Our target was the anti-sigma F factor from the Terrabacteria group.

Target sequence: MHNEMKSSFLAKSENVIYARTIAVGFLLNLNLEMGVLNEIKTVISEAVTNAIVHGYGSDPSEWVHLNMKYDDEAIEMEVIDYGIGIEDVEKAKEPLYSTKVDEERAGLGFTIMEVFTDRLDVISSLGRGTTVKMKKKYYAK

Starting nanobody, numbered sequentially along the chain: QVQLVESGGGLVQAGGSLRLSCAASGSNLYDNVTGWYRQAPGKQRELVAAIFGDRILAYADSVKGRFTLSRDNAKNTVYLQMNSLKPEDTAVYYCNVYDGRDYWGQGTQVTVSS

In silico complex, binder last:
């Protein structure tokens, strides 16, 4: 079983819900347990919000990209922005860290992505944007 | 429309205990990342504890061993049990839920006197 999709949408907060919706629709054939689906929705939301808020400063003229694929064993998710990037990726992955301390969530996002996935790769540098790659193993029912 | 109502704050002496509650309508707390944040005067808001489903995601280092996050799904409510309170715990405590947007309650004041 194999499928792949690519999507792009403006960096608007309403599109976080859109991103979750298309992700759920893309995964329908896998018959995932509701708990697993909620975890995936949550990590998609965190990665997309990070791209909009941290990456672009909520500039609605910028574009976020959400790409997904799956095979018989795993789901892979990728969120790409071309925003300001992250200077120290390893520090940003530390629990409760945030470079945007005035953000309401206080940087819980990478902790959530780390906890709910089997692999998290963050590829970023200042001025070059951020790519968040996540892999989640699953068991079809 | 999501509404969060915090309760349980108050004035307590150092070493004492309080239990905060956050009741929600318009959002199912079990299916979303839910947590407690606090903001002391002149400081930035900080995460205290967070939960998703039955899994505790985090406790701030300053509260580990003293605070316990729990939930009652039938009441769509999360609780923060705060024991061994210190003057440094004095803050407004906010409930948060995240479903693609952040929603906040109005906050409940906790004041710990020495």
């Amino acid at each position: 079983m194999h499928n792949e999709m690519k999507s792009s949408f403006l960096a608007k907060s309403e599109n976080v819900i859109y991103a979750r919706t298309i992700a759920v629709g893309f995964l329908l054939n896998l018959n995932l347990e509701m708990g697993v689906l909620n975890e995936i929705k949550t990590v998609i939301s965190e990665a997309v919000t990070n791209a909009i808020v941290h990456g672009y400063g909520s500039d609605p003229s910028e574009w976020v990209h959400l790409n997904m694929k799956y095979d018989d064993e795993a789901i892979e998710m990728e969120v790409i922005d071309y925003g300001i990037g992250i200077e120290d990726v390893e520090k940003a992955k530390e629990p409760l860290y945030s470079t945007k301390v005035d953000e309401e969530r206080a940087g819980l996002g990478f902790t959530i992505m780390e906890v709910f996935t089997d692999r998290l790769d963050v590829i970023s540098s200042l001025g070059r944007g951020t790519t968040v790659k996540m892999k989640k193993k699953y068991y079809a029912k | 429309q999501v509404q969060l109502v915090e309760s349980g704050g108050g004035l307590v002496q150092a070493g004492g205990s309080l239990r905060l509650s956050c009741a929600a309508s318009g959002s199912n707390l079990y299916d979303n990342v839910t947590g407690w944040y606090r903001q002391a005067p002149g400081k930035q808001r900080e995460l205290v504890a967070a939960i998703f489903g039955d899994r505790i995601l985090a406790y701030a280092d300053s509260v580990k061993g003293r605070f316990t996050l729990s939930r009652d799904n039938a009441k769509n409510t999360v609780y923060l049990q705060m024991n061994s309170l210190k003057p440094e715990d004095t803050a407004v405590y906010y409930c948060n839920v995240y479903d693609g947007r952040d929603y906040w309650g109005q906050g409940t004041q906790v004041t710990v006197s020495s």

Every structure and outcome here came from computer prediction, and none was tested experimentally.

## Step 1: D31L and R55N

We began with D31L and R55N, which together were predicted to weaken binding greatly. The binder's Asp31, in CDR1, had hydrogen-bonded to target Asn38, while its Arg55, in CDR2, lay against target Val115 and Phe116. Leucine's side chain cannot hydrogen-bond, and asparagine lacks arginine's reach. With no reliable placement for the mutant, either loss could have been responsible.

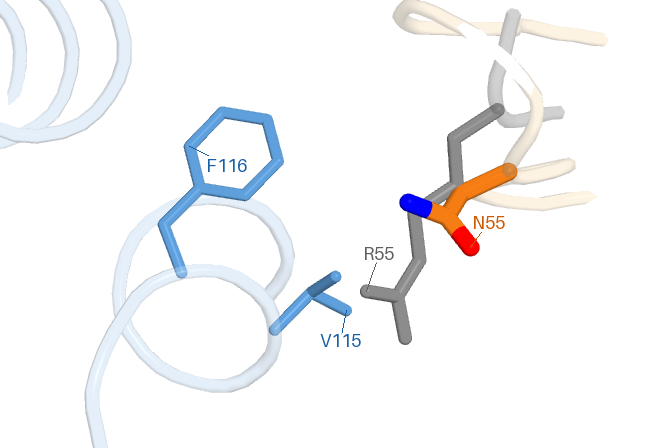
R55N near target Val115 and Phe116, with the old side chain gray, the new one orange and target residues blue. These views use one predicted model apiece and draw its polar contacts as dashes; the text goes by what most predictions agree on, which may be fewer bonds.

## Step 2: D31Q and F52H

The combination of D31Q and F52H was predicted to bind far more weakly. The binder's Phe52, in CDR2, had rested on target Asn38, Glu39 and Phe116. Histidine offered a more polar ring, while glutamine lengthened position 31 and removed its charge. The complex became too uncertain to show which mattered.

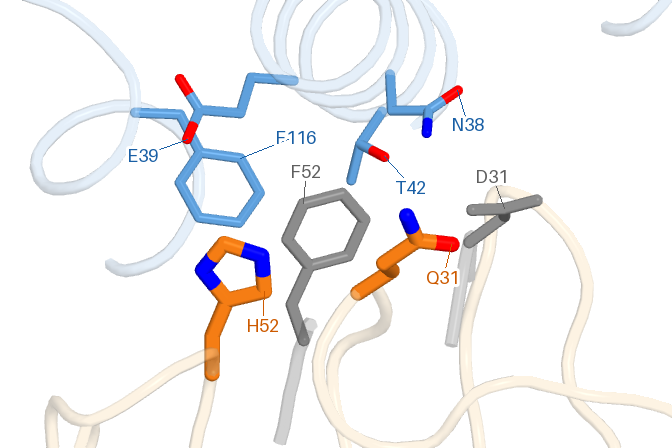
F52H and D31Q with target Asn38, Glu39, Thr42 and Phe116.

## Step 3: G100R

For G100R, in CDR3, the prediction was much weaker binding. The binder's Gly100 had only grazed target Val16, Arg20, Ser45 and Thr49. No dependable arrangement emerged with arginine, so crowding, or repulsion from Arg20, remained a guess.

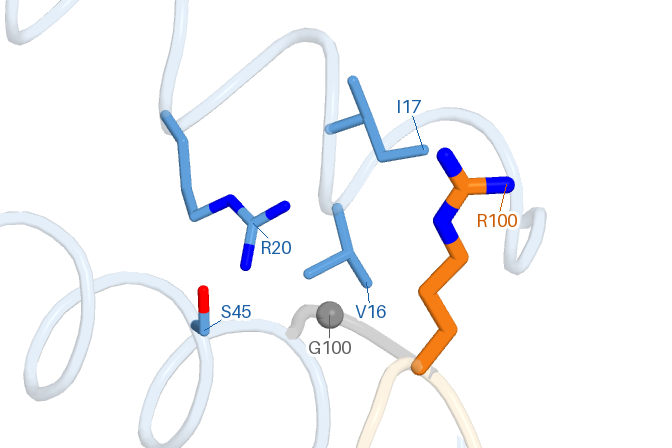
G100R beside target Val16, Ile17, Arg20 and Ser45.

## Step 4: A50Y and D102K

Together, A50Y and D102K were predicted to weaken binding severely. The binder's Ala50, in CDR2, had touched target Leu108, and its Asp102, in CDR3, had formed a salt bridge with target Arg105 despite lying near the negative Glu104. Tyrosine may have been too bulky, and lysine could not keep that bridge. The mutant's position was unresolved, and the two effects could not be separated.

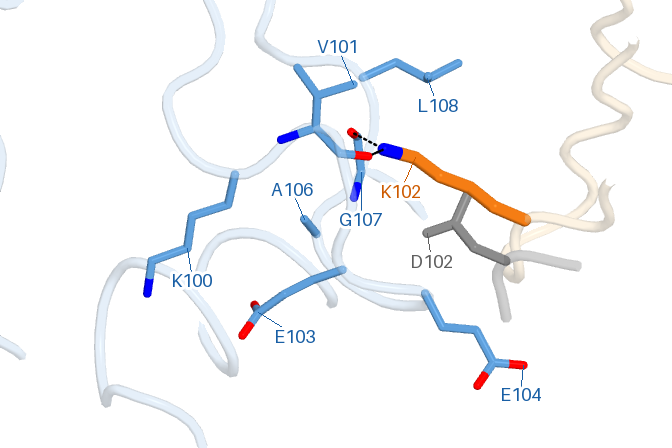
D102K near target Lys100, Val101, Glu103 and Glu104.

## Step 5: G100F

The G100F mutant was predicted to bind more weakly than the parent sequence, and it found no trustworthy fit. Phenylalanine carries no charge, so bulk or the loss of glycine's backbone flexibility seemed a likelier problem at this CDR3 position than repulsion alone.

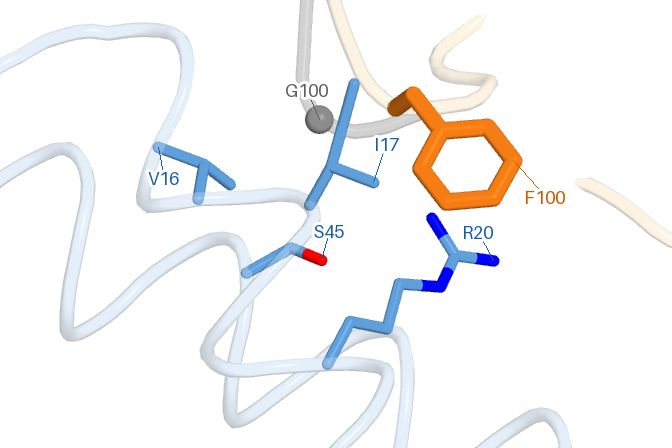
G100F beside target Val16, Ile17, Arg20 and Ser45.

## Step 6: D31E

On its own, D31E was predicted to weaken binding. Where the binder's aspartate had hydrogen-bonded to target Asn38, glutamate hardly reached it. The charge was the same, which suggested that side-chain length set the geometry of this bond.

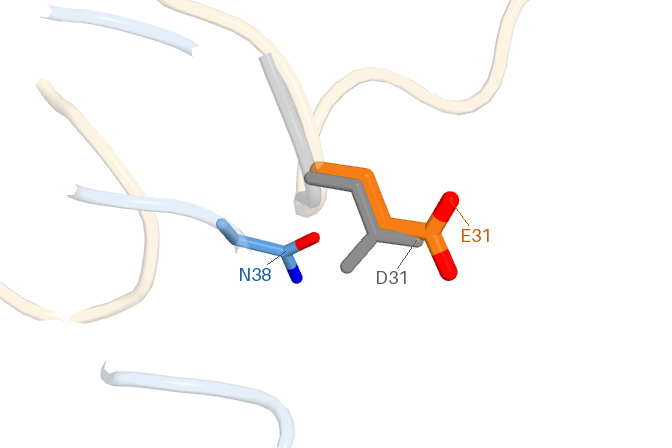
D31E next to target Asn38.

## Step 7: F52R and G100I

Pairing F52R with G100I gave a design predicted to bind much more weakly. Arginine replaced the binder's nonpolar contact with target Phe116 by a charged group, and isoleucine put a branched side chain into CDR3. Either could have been disruptive, and no credible complex was available to tell us.

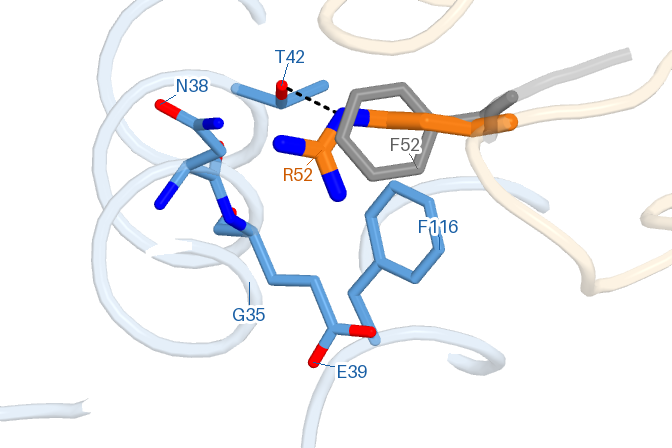
F52R among target Gly35, Asn38, Glu39, Thr42 and Phe116.

## Step 8: V33S

The CDR1 mutation V33S was predicted to weaken binding sharply. The binder's Val33 had sat against Ile112 on a target helix. Serine is smaller and polar and probably gave up that hydrophobic contact, though the mutant could not be placed with confidence.

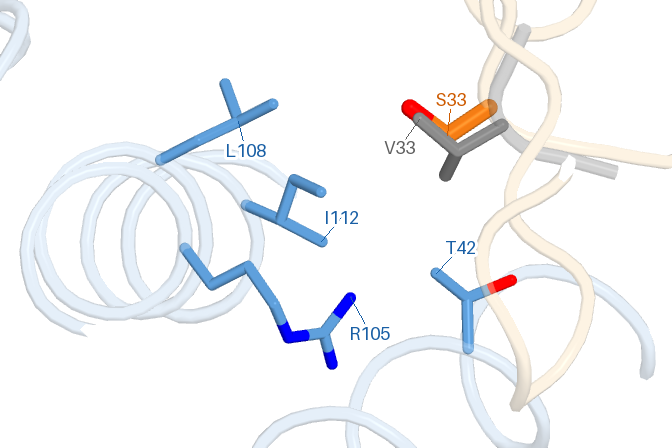
V33S facing target Thr42, Arg105, Leu108 and Ile112.

## Step 9: V33M

With V33M, the binder was predicted to bind far more weakly, again without a settled position. Methionine is hydrophobic, but longer than valine and unbranched. Taken with serine, this suggested that target Ile112 called for a particular shape as well as nonpolar chemistry.

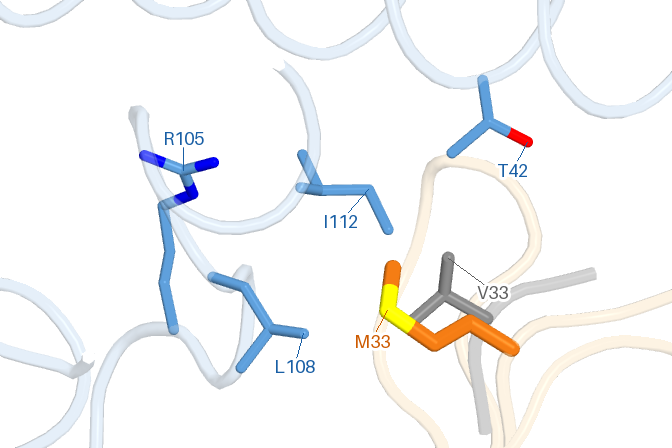
V33M facing target Thr42, Arg105, Leu108 and Ile112.

## Step 10: R55D

Much weaker binding was predicted for R55D. The binder's Arg55 had leaned on target Val115 and Phe116, something arginine's long hydrocarbon stem can do well. Aspartate, like asparagine earlier, is short and polar and probably could not cover that patch. Its own contacts stayed undetermined.

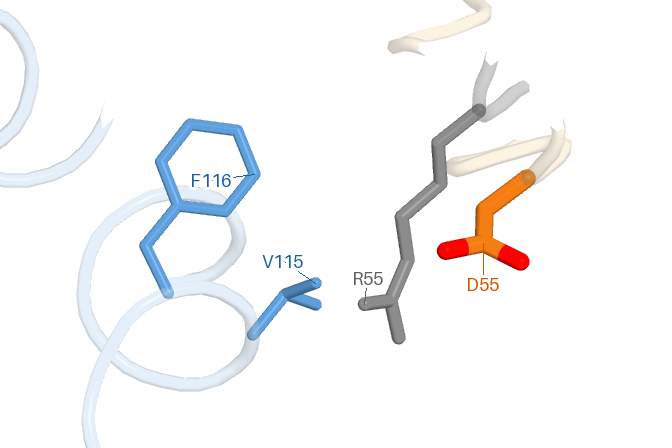
R55D near target Val115 and Phe116.

## Step 11: L57A

Next came L57A, in CDR2, which was predicted to weaken binding greatly. The binder's Leu57 had met the ring of target Phe116. No reliable complex formed, but trimming leucine to a methyl group plausibly left that hydrophobic surface uncovered.

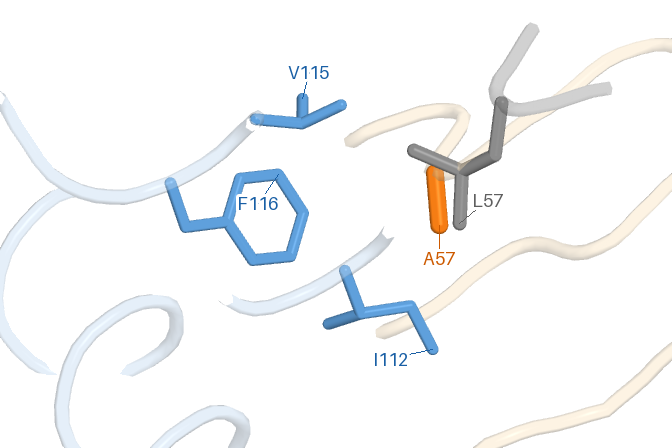
L57A opposite target Ile112, Val115 and Phe116.

## Step 12: Y98R

The CDR3 mutation Y98R was predicted to strengthen binding. The binder's Tyr98 had hydrogen-bonded to target Thr49 and the backbone of Ser45, and lain against Ser45, Glu46 and Arg105. Arginine gave up those hydrogen bonds and formed a salt bridge with Glu46, while still touching the like-charged Arg105.

Elsewhere, the binder's Asp99 lost a backbone hydrogen bond to target Arg20, its Trp104 stopped packing against target Glu104, and its Asp102 no longer sat close to that same negative residue. The new bridge and the eased repulsion may have outweighed the losses. This design became the parent sequence.

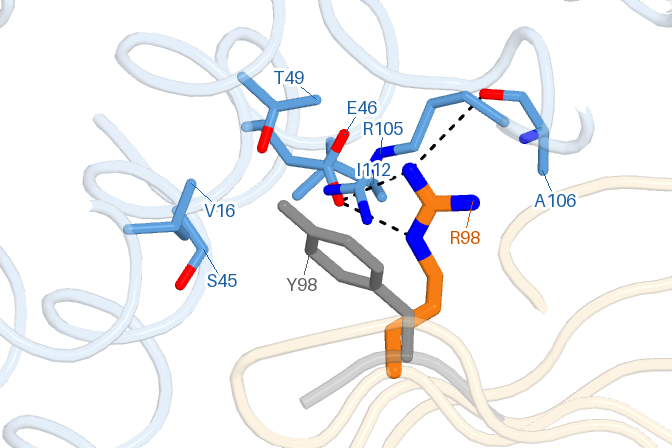
Y98R among target Ser45, Glu46, Thr49 and Arg105.

## Step 13: D99E and R101L

With D99E and R101L, both in CDR3, the design was predicted to bind more tightly. The binder's Asp99 had by now formed a salt bridge with target Arg20, which glutamate only brushed. Meanwhile, Leu101 settled against target Ile17, a residue Arg101 had scarcely touched. Matching two hydrophobic side chains may have paid for the lost bridge, but neither mutation was tested alone. Both joined the parent sequence.

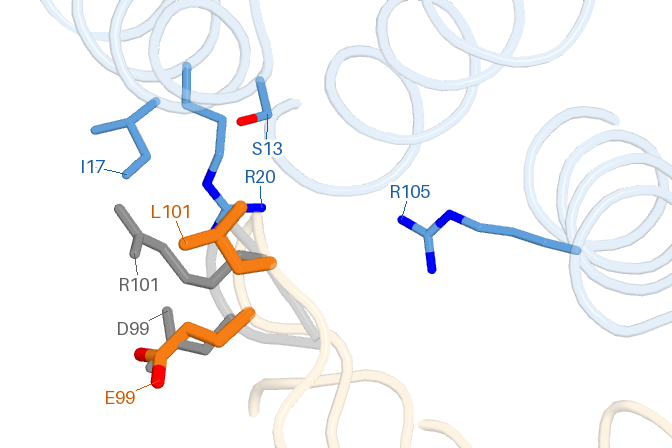
R101L and D99E with target Ser13, Ile17, Arg20 and Arg105.

## Step 14: G100I

Introduced alone, G100I was predicted to weaken binding. Isoleucine pressed against target Val16, Ile17 and Arg20, where glycine had made only glancing contact. The added contacts did not explain the outcome; perhaps the binder's loop needed a backbone shape that glycine adopts more easily.

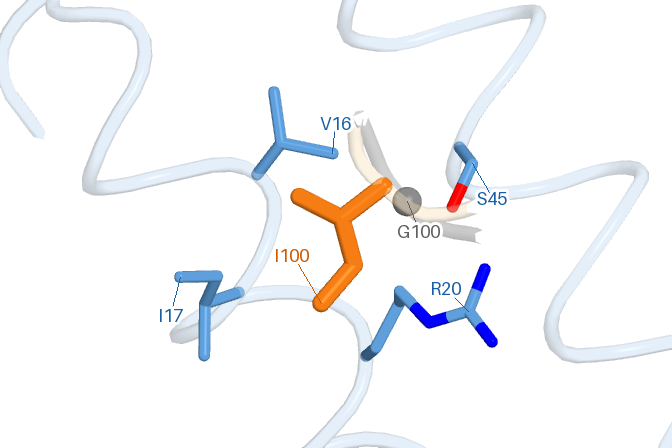
G100I beside target Val16, Ile17, Arg20 and Ser45.

## Step 15: F52M

Tighter binding was predicted for F52M. Methionine kept phenylalanine's contacts with target Asn38, Glu39 and Phe116 and added Thr42, while the binder's Leu57 gained contact with target Val115. A flexible nonpolar chain may have followed this helical surface better than a rigid ring. The mutation was carried into the parent sequence.

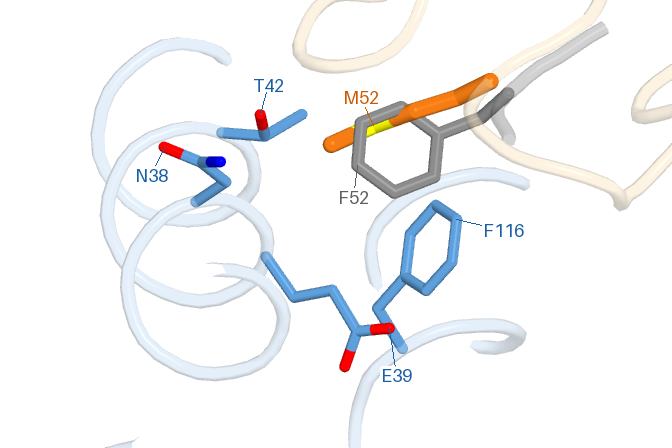
F52M among target Asn38, Glu39, Thr42 and Phe116.

## Step 16: G100L

The G100L variant was predicted to bind more weakly. Leucine reached target Val16 and Ile17, but the binder's framework residue Leu47 lost both its packing and its backbone hydrogen bond with target Glu104, and its Met52 left target Glu39. Making room for the side chain may have shifted the whole binder.

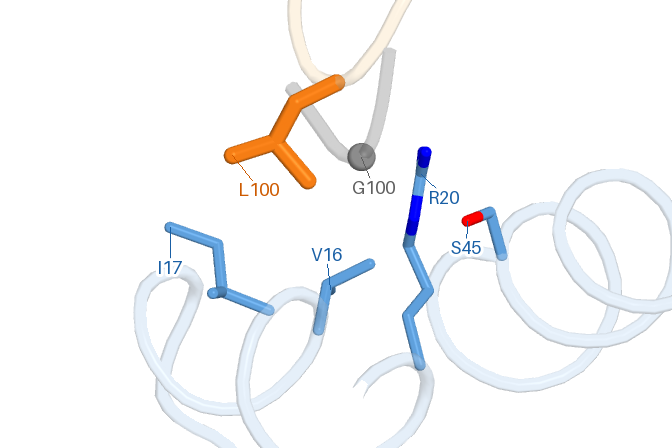
G100L beside target Val16, Ile17, Arg20 and Ser45.

## Step 17: L57G and E99D

Combining L57G with E99D was predicted to weaken binding drastically. Glycine abandoned the binder's hold on target Val115 and Phe116 at position 57, while Asp99 regained its salt bridge with target Arg20. The binder's Gln44 picked up target Val101, and its Met52 lost target Glu39. Its Arg55 bridged to Glu39 but also approached the positive target Lys136. Given L57A, the missing leucine was the likelier cause, and the new salt bridges apparently could not compensate.

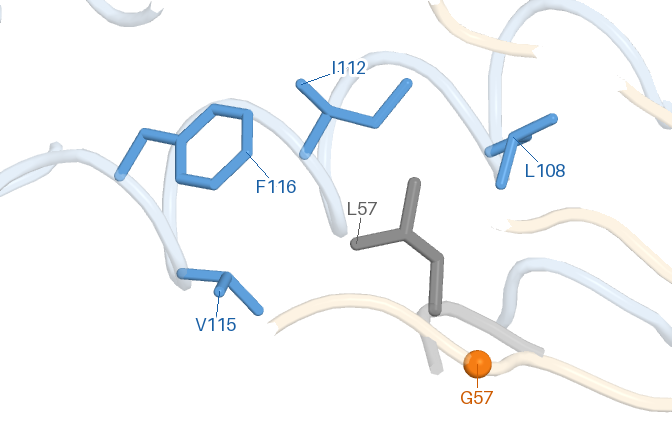
L57G opposite target Leu108, Ile112, Val115 and Phe116.

## Step 18: V33H and M52W

The double mutant V33H and M52W was predicted to bind far more weakly. Both mutations put rings in place of slimmer binder side chains, Val33 against target Ile112 and Met52 against target Asn38, Glu39, Thr42 and Phe116. Crowding at either site was plausible, but the structure was too uncertain to confirm it.

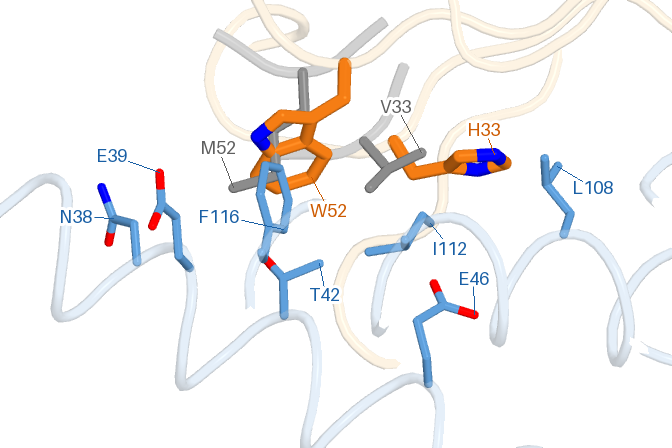
M52W and V33H with target Asn38, Glu39, Thr42, Ile112 and Phe116.

## The resulting design

The best design came from step 15 and carried F52M, Y98R, D99E and R101L. It was predicted to bind far more tightly than the starting nanobody, with a confidently modelled interface.

Final sequence: QVQLVESGGGLVQAGGSLRLSCAASGSNLYDNVTGWYRQAPGKQRELVAAIMGDRILAYADSVKGRFTLSRDNAKNTVYLQMNSLKPEDTAVYYCNVREGLDYWGQGTQVTVSS

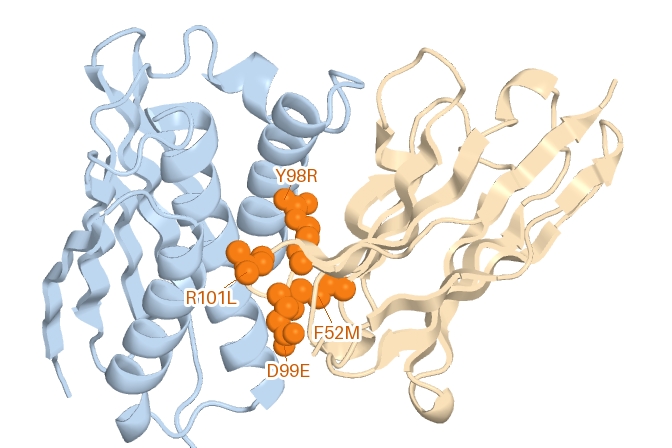
The whole final complex, with the target pale blue, the binder pale orange and the side chains that differ from the start as orange spheres.

## What this target wanted

The predictions favored well-fitted nonpolar cover for the target's helical patch of Leu108, Ile112, Val115 and Phe116. On the binder, that meant compact valine at 33, flexible methionine at 52, arginine's long stem at 55 and leucine at 57, with Leu47 and Ala50 meeting target Leu108.

Around that patch, they favored a short aspartate at binder position 31 for target Asn38 and arginine at 98 for target Glu46. The best design also kept Asp102 paired with target Arg105 and placed Leu101 against target Ser13 and Ile17, although neither choice was tested in isolation.

They argued against shortening binder residues 55 or 57, changing the shape of Val33, lengthening Asp31 or replacing Gly100 with a bulky residue. At that glycine, even side chains that added contacts were predicted to weaken binding.